Student: The target is a bacterial NADPH-dependent FMN reductase-like domain-containing protein.

Target sequence: MKTLILNGSPRINGDTSRLIKKFTEKKIDEYKIVDAYRCNISACLDCRNCWKNNGCSINDEMQEIYKYIQECDNILIASPLYFSELTGKLLDVGSRLQTYFCARFFRNEEPIVKSKKGAVILVGGGDGHIDKAYSTACTLLHHMNCSNIHEVVYSHNTNTRPAINDKNTLMGLNSIYDFFMNNE

Starting binder: NKVKYKLEDPSDFFEKISEEALKEAKKVAERLGATYEGGFPFKEEGNIVTIKAIFRNPKTGKRYRISVTFKIEVDKKKRELALELLDVSVEELN

This is the structural model for those sequences.
């Protein structure tokens, strides 16, 4: 089982990053973490090469991520909420999935054969709205061919309680783990 | 019977399906006295799509998973998505 993890957190030891560590700590066979704030991945430049040609023309770290997306079984998106949305750098990485939209929409091709399971972890300092960020994350997962997406795990009020101390959040991590390991 | 949407933007596929599912789920939720709590897990098998939404009755605290199933047709040449409602089901949660 191979799992791609997209981390939207700017902080190495922030709540989101600690949840990812907790999630992988038990037993994920193989995983790859894309750290949006520390990776060498440009946002889409709207060059439109992928309207006619397969793949993205930008030669950066995203090329290795496209290869991993082809092979992986599970995709987890984990991000803090900035203005009720995913973080900007995570959205920059997500913009590179435009090549999958263009393959399907303009070239009538299926760029990803393996159907995947997806999940979303959102982290908020307060108790705000998550629907916009979850919808954005699910859209990204769908374009990566996640045909089965887990219920959102939302860790809230982390300004007063670390996410790793939130019992409901930890139960949610276990639920995602079981979901990824289930053959359904 | 069928509802049709034009697909012009990368987000339209997921957003239009989710919007229609939530619209159908809310009709059932009103009879349960329940309001939308969040989340819409998505499962696609061939041309069948199931969206699941969580609702909660604020007076009783009971939670419900309302699952909405569509048959979908995507015409990539016309850039159209067609949705046909197949089922709406309710599961009471703990």
């Amino acid at each position: 089982m191979k799992t791609l993890i997209l981390n939207g957190s700017p902080r190495i030891n922030g709540d989101t990053s600690r949840l990812i560590k907790k999630f992988t700590e038990k037993k994920i066979d193989e995983y790859k973490i894309v750290d949006a704030y520390r990776c060498n991945i440009s946002a889409c430049l709207d060059c439109r090469n992928c309207w006619k040609n397969n793949g993205c023309s930008i030669n950066d770290e995203m090329q290795e991520i496209y290869k991993y997306i082809q092979e992986c079984d599970n995709i987890l998106i984990a991000s803090p909420l900035y203005f009720s949305e995913l973080t900007g750098k995570l959205l920059d990485v997500g913009s590179r999935l435009q090549t999958y939209f263009c393959a399907r929409f303009f070239r009538n091709e299926e760029p990803i054969v393996k159907s995947k399971k997806g999940a979303v972890i959102l982290v908020g300092g307060g108790d705000g709205h998550i629907d916009k960020a979850y919808s954005t994350a699910c859209t990204l997962l769908h374009h990566m061919n996640c045909s089965n997406i887990h219920e959102v795990v939302y860790s809230h009020n982390t300004n007063t309680r670390p996410a790793i101390n939130d019992k409901n959040t930890l139960m949610g991590l276990n639920s995602i783990y079981d979901f990824f390991m289930n053959n359904e | 019977n069928k509802v049709k949407y034009k697909l012009e933007d990368p987000s339209d596929f997921f957003e239009k399906i989710s919007e229609e599912a939530l619209k159908e789920a809310k009709k059932v939720a009103e009879r349960l006295g329940a309001t939308y709590e969040g989340g819409f897990p998505f499962k696609e098998e061939g041309n069948i799509v199931t969206i699941k939404a969580i609702f909660r009755n604020p007076k009783t605290g009971k939670r419900y998973r309302i699952s909405v199933t569509f048959k979908i047709e995507v015409d990539k040449k016309k850039r159209e998505l067609a949705l046909e409602l197949l089922d709406v089901s309710v599961e009471e949660l703990n």

All structures and binding effects discussed here are computed, not measured.

The first round changes binder Phe14 to Arg, Glu15 to Phe and Lys76 to Arg. What happens?

Tutor: Phe14 rests against target Ser135 and Cys138, Glu15 grazes Ser135, and Lys76 meets target Asn108. Predicted affinity falls, so the start remains the working design. The variant cannot be placed confidently, possibly because a charge suits Phe14's site poorly.

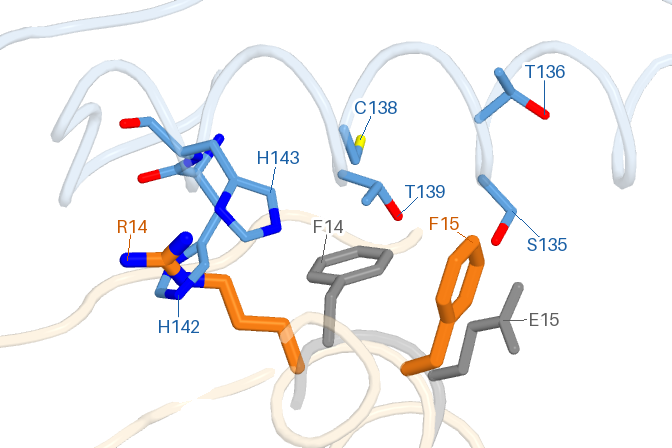
Phe14 to Arg and Glu15 to Phe, overlaid on the earlier pose near target Ser135 and Cys138, with old side chains gray, new ones orange and target residues blue. Each close-up shows one of several predicted models, with close polar atoms joined by dashes; the discussion ignores those that don't recur across predictions.

Student: What about Ser11 to Thr, Phe14 to Gln and Glu15 to Leu?

Tutor: All lie in the binder's first helix, where Ser11 skims target Thr139. Predicted binding is greatly reduced, and no reliable pose emerges. Both rounds remove the Phe14 ring, suggesting its packing matters, though neither isolates it.

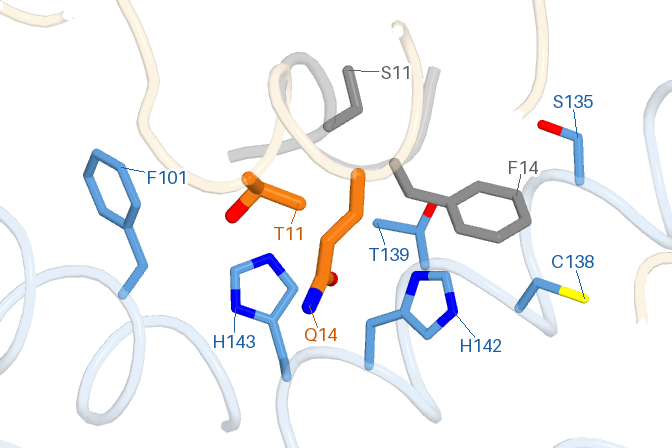
Phe14 to Gln and Ser11 to Thr beside target Ser135, Cys138 and Thr139.

Student: And Pro41 to Ser with Glu44 to Lys, in the binder's second strand?

Tutor: Pro41 leans on target Glu151, while Glu44 touches target Ser147 and pairs with its backbone. The modelled interaction gets stronger, and both replacements are kept. Ser41 brushes target Ile149 through Glu151, and Lys44 retains the backbone hydrogen bond. Removing proline may let the strand settle more naturally.

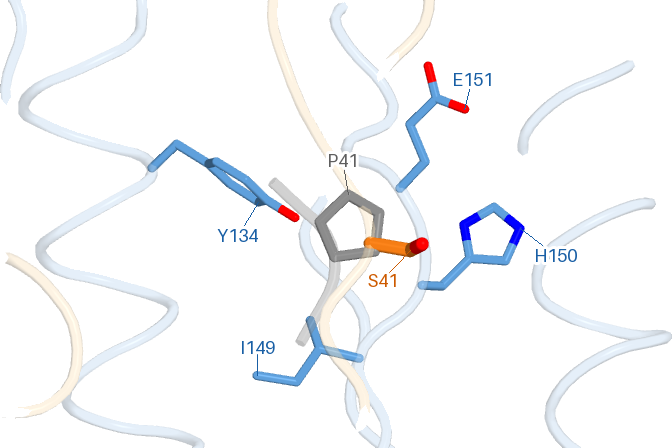
Pro41 to Ser near target Ile149, His150 and Glu151.

Student: How do Gly39 to Ile, Lys76 to Tyr and Arg79 to Lys fare?

Tutor: Gly39 hardly reaches target Ile130, Tyr134 and Val152. Loop residue Lys76 now hydrogen-bonds to target Asn108, and Arg79 lies against target Phe105. Predicted affinity rises, making this the working design. Tyr76 nestles against target Phe101, Arg104 and Phe105 and hydrogen-bonds to His142. Lys79 still meets Phe105, binder Lys77 picks up Asn108, and Ile39 has no lasting contact. Tyrosine's ring and hydroxyl plausibly help, but the credit belongs to the set.

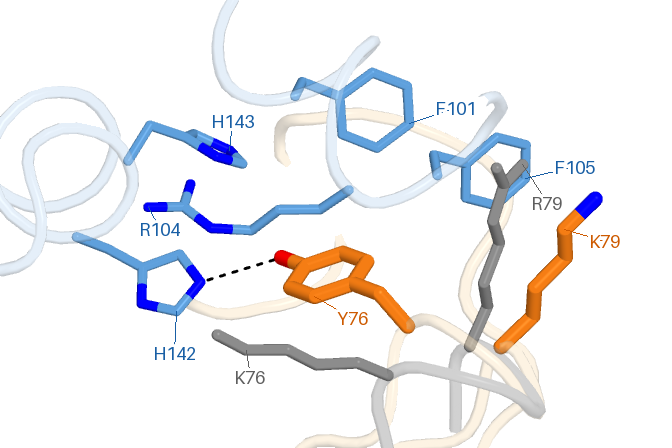
Lys76 to Tyr and Arg79 to Lys near target Phe101, Arg104, Phe105 and His142, with the old binder overlaid on the new pose.

Student: Suppose we change Asp9 to Gly and Phe13 to Asn?

Tutor: Asp9, in a loop, grazes target Phe101, and helical Phe13 presses on target His142. The pair is predicted to be strongly deleterious. Asn13 hydrogen-bonds to His142 and contacts appear elsewhere, but binder Ser41, Tyr76 and Lys77 each lose some packing. A small amide probably cannot replace a broad aromatic face.

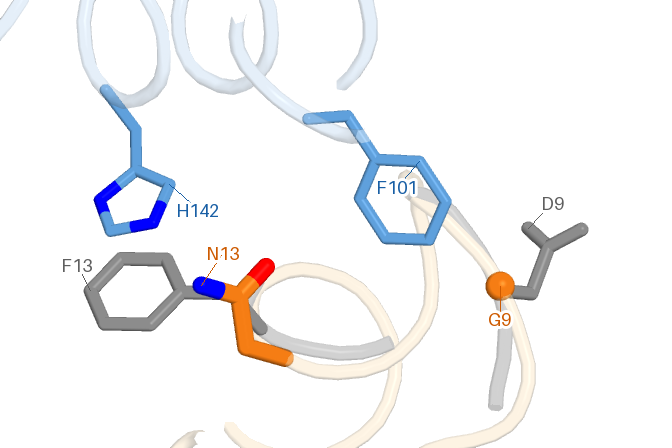
Phe13 to Asn and Asp9 to Gly with target His142 and Phe101.

Student: What of Phe13 to Ser, Phe42 to Asp and Glu45 to His?

Tutor: Phe13 covers target His142. Strand residue Phe42 contacts target Tyr134 and Ile149, its backbone hydrogen-bonding to Tyr134, and Glu45 skims target Ser147 and Asn148. This variant comes out far behind in the prediction. It has no dependable pose, probably because small polar groups replace both packing rings.

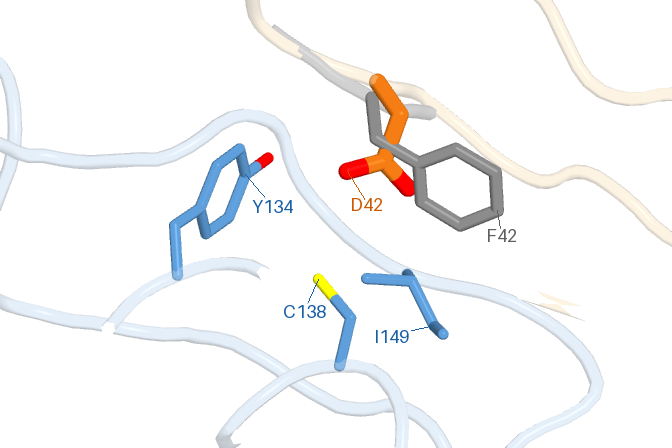
Phe42 to Asp, overlaid on the earlier pose beside target Tyr134, Cys138 and Ile149.

Student: And Glu15 to Met with Lys77 to Arg?

Tutor: Glu15 only just reaches target Ser135, and Lys77 rests on target Asn108. The modelled interaction gets much weaker. Met15 gains packing and a backbone hydrogen bond with Ser135, and Arg77 keeps Asn108. Binder Pro10 loses its hydrogen bond to target His143, and Phe42 leaves target Ile149. Those losses may matter, but other contacts form, so the cause is unclear.

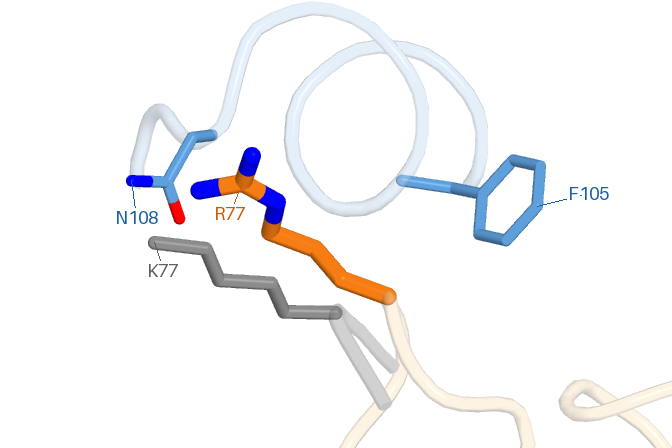
Lys77 to Arg near target Phe105 and Asn108, with the old binder overlaid on the new pose.

Student: What follows from Asp9 to Gly, Asn47 to Asp and Phe55 to Tyr?

Tutor: Asp9 brushes target Phe101, while Asn47 in a loop and Phe55 in the third strand make no consistent target contact. Predicted binding is improved, and all three join the working design. The new residues are equally peripheral, and binder Tyr76 loses target Phe105, so contacts do not explain the gain. Gly9's presence here does suggest that Asn13 caused the earlier drop when they were paired.

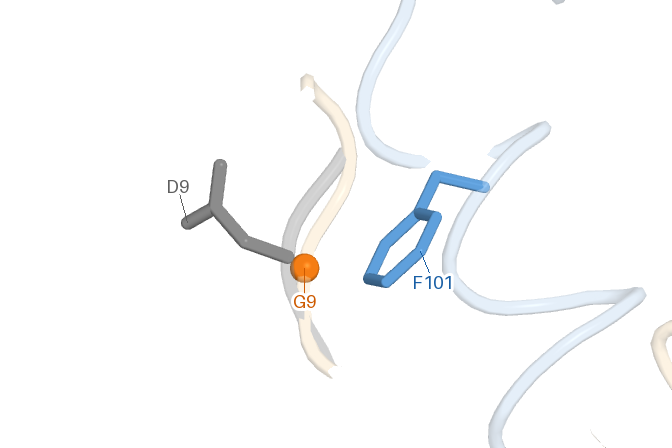
Asp9 to Gly beside target Phe101.

Student: How about Ile39 to Leu, Glu45 to Lys and Tyr76 to Phe?

Tutor: Ile39 lightly touches target Asp131, as Glu45 does target Ser147 and Asn148. Tyr76 engages target Phe101, Arg104 and His142. Predicted affinity falls sharply. Leu39 and Lys45 stay marginal, and Phe76 keeps only Arg104. The missing hydroxyl may have held the ring in place through His142, although the charge reversal could also contribute.

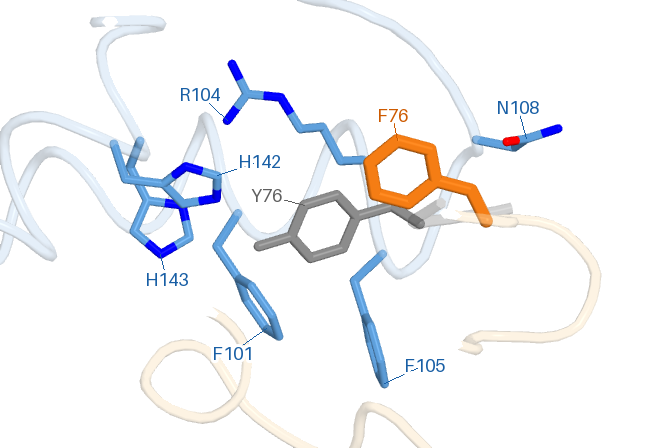
Tyr76 to Phe among target Phe101, Arg104 and His142.

Student: What does a round of Pro10 to Ala, Ser41 to Gly and Lys79 to Met give?

Tutor: Loop residue Pro10 sits on target Phe101, its backbone hydrogen-bonded to target His143. Ser41 now meets target Glu151, and Lys79 target Phe105. Predicted binding is reduced severely, leaving no trustworthy placement. Losing proline and adding glycine may loosen the backbone at separate contact points.

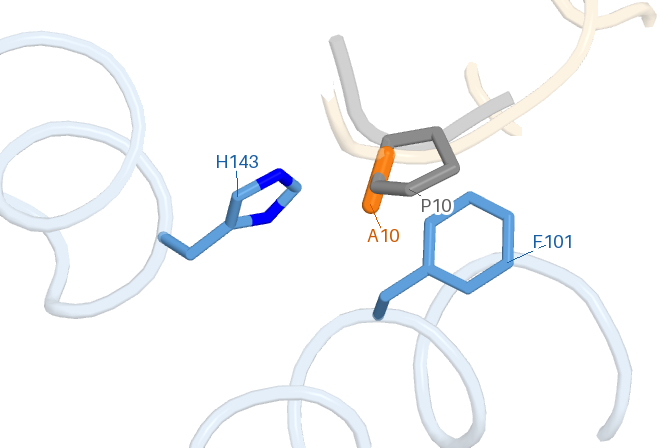
Pro10 to Ala with target Phe101 and His143.

Student: And Phe13 to Asn, Tyr76 to Trp and Lys79 to Tyr?

Tutor: Together, the old residues cover target His142, Phe101, Arg104 and Phe105. The combination is predicted to be highly deleterious. No pose is convincing. Larger rings might crowd this patch, but losing Phe13 could be enough.

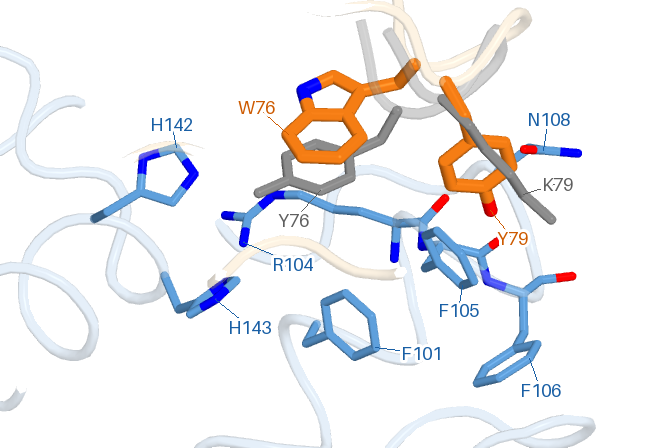
Tyr76 to Trp and Lys79 to Tyr, overlaid on the earlier pose near target Phe101, Arg104, Phe105 and His142.

Student: What about Phe40 to Met and Ala82 to Ser?

Tutor: Phe40, in the second strand, lies against target Asp131 and Tyr134, while Ala82, in the fifth, has no stable target contact. The pair comes out behind in the prediction. Met40 merely grazes target Ile130 and Val152, and Ser82 stays uninvolved. Binder Tyr76 regains target Phe105, which apparently cannot offset the lost ring.

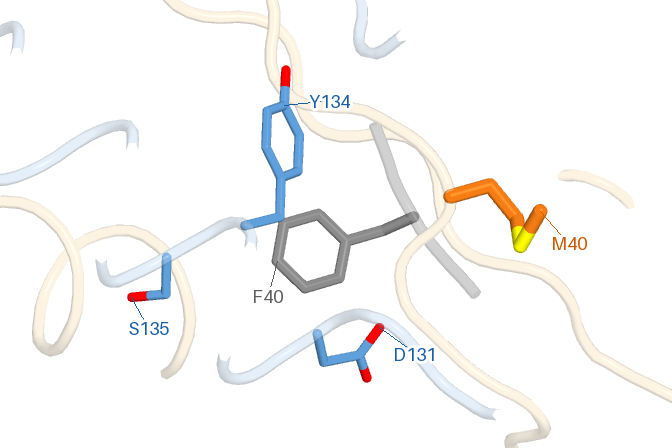
Phe40 to Met beside target Asp131, Tyr134 and Ser135.

Student: How does Glu45 to Asp with Tyr76 to Leu compare?

Tutor: Glu45 borders target Ser147 and Asn148, and Tyr76 spans target Phe101, Arg104 and His142. The modelled interaction gets far weaker. Asp45 keeps the same faint contacts, whereas Leu76 holds only Arg104. That resembles Phe76 and suggests that hydrophobicity alone is insufficient here.

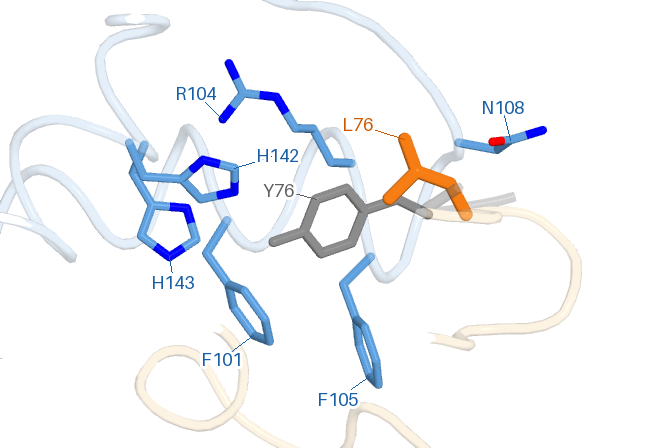
Tyr76 to Leu near target Phe101, Arg104 and His142.

Student: And Phe40 to Leu, Glu45 to Asp and Tyr76 to Glu?

Tutor: Phe40 rests on target Asp131 and Tyr134, with Glu45 and Tyr76 placed as before. Predicted affinity falls steeply. All three new residues make only glancing contacts, though binder Lys79 gains a hydrogen bond to target Phe105's backbone. Glu76 forms no salt bridge with target Arg104, so opposite charge seems a poor substitute for aromatic packing.

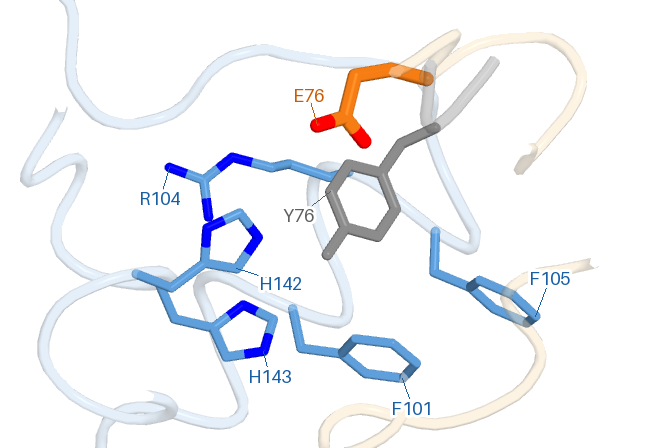
Tyr76 to Glu among target Phe101, Arg104, Phe105 and His142.

Student: What happens with Leu7 to Tyr, Phe13 to Ala and Phe42 to Tyr?

Tutor: Loop residue Leu7 skims target Phe105, Phe13 covers target His142, and Phe42 fits against target Tyr134, Cys138 and Ile149. Predicted binding is much reduced. The binder adopts a different pose: Tyr7 and Ala13 lack steady contacts, while Tyr42 meets target Asp29 and Tyr31, pairing with the latter's backbone. Removing one ring and adding a hydroxyl to another may destabilize the original arrangement.

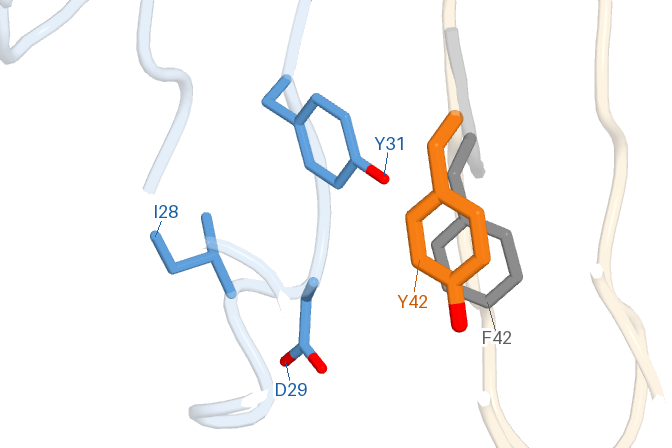
Phe42 to Tyr near target Ile28, Asp29 and Tyr31, with the old binder overlaid on the new pose.

Student: Which design is best overall?

Tutor: The working design from round eight, which comes out far ahead of the start in the prediction and has a confidently modelled interface. It carries Asp9 to Gly, Gly39 to Ile, Pro41 to Ser, Glu44 to Lys, Asn47 to Asp, Phe55 to Tyr, Lys76 to Tyr and Arg79 to Lys.

Final binder: NKVKYKLEGPSDFFEKISEEALKEAKKVAERLGATYEGIFSFKKEGDIVTIKAIYRNPKTGKRYRISVTFKIEVDYKKKELALELLDVSVEELN

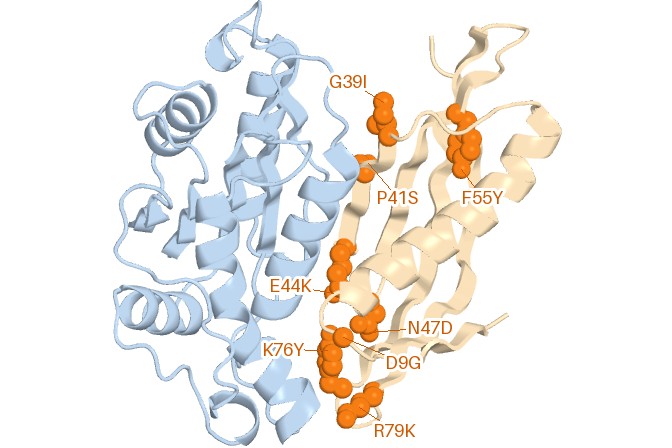
The final complex, with the target pale blue, the binder pale orange and side chains that differ from the start as orange spheres.

Student: So what does this target want from a binder?

Tutor: The predictions favor aromatic packing on its helices: binder Phe13 on target His142, Phe14 on Ser135 and Cys138, Phe40 on Asp131 and Tyr134, and Phe42 on Tyr134, Cys138 and nearby Ile149. At binder position 76 they favor tyrosine, which packs against target Phe101 and Arg104 while hydrogen-bonding to His142.

Around these, binder Pro10 meets target Phe101 and His143, and binder Lys77 and Lys79 meet target Asn108 and Phe105. The backbones of binder Lys44 and Gly46 pair with target Ile149 and Ser147, while binder Ser41, Lys43 and Lys52 surround target Glu151, with Lys52 forming a salt bridge.

Because replacements come in groups, each preference is an inference. Still, the predictions argue against trading those phenylalanines for smaller or polar residues, replacing Tyr76 even with another aromatic, or accepting a new hydrogen bond at the cost of established packing.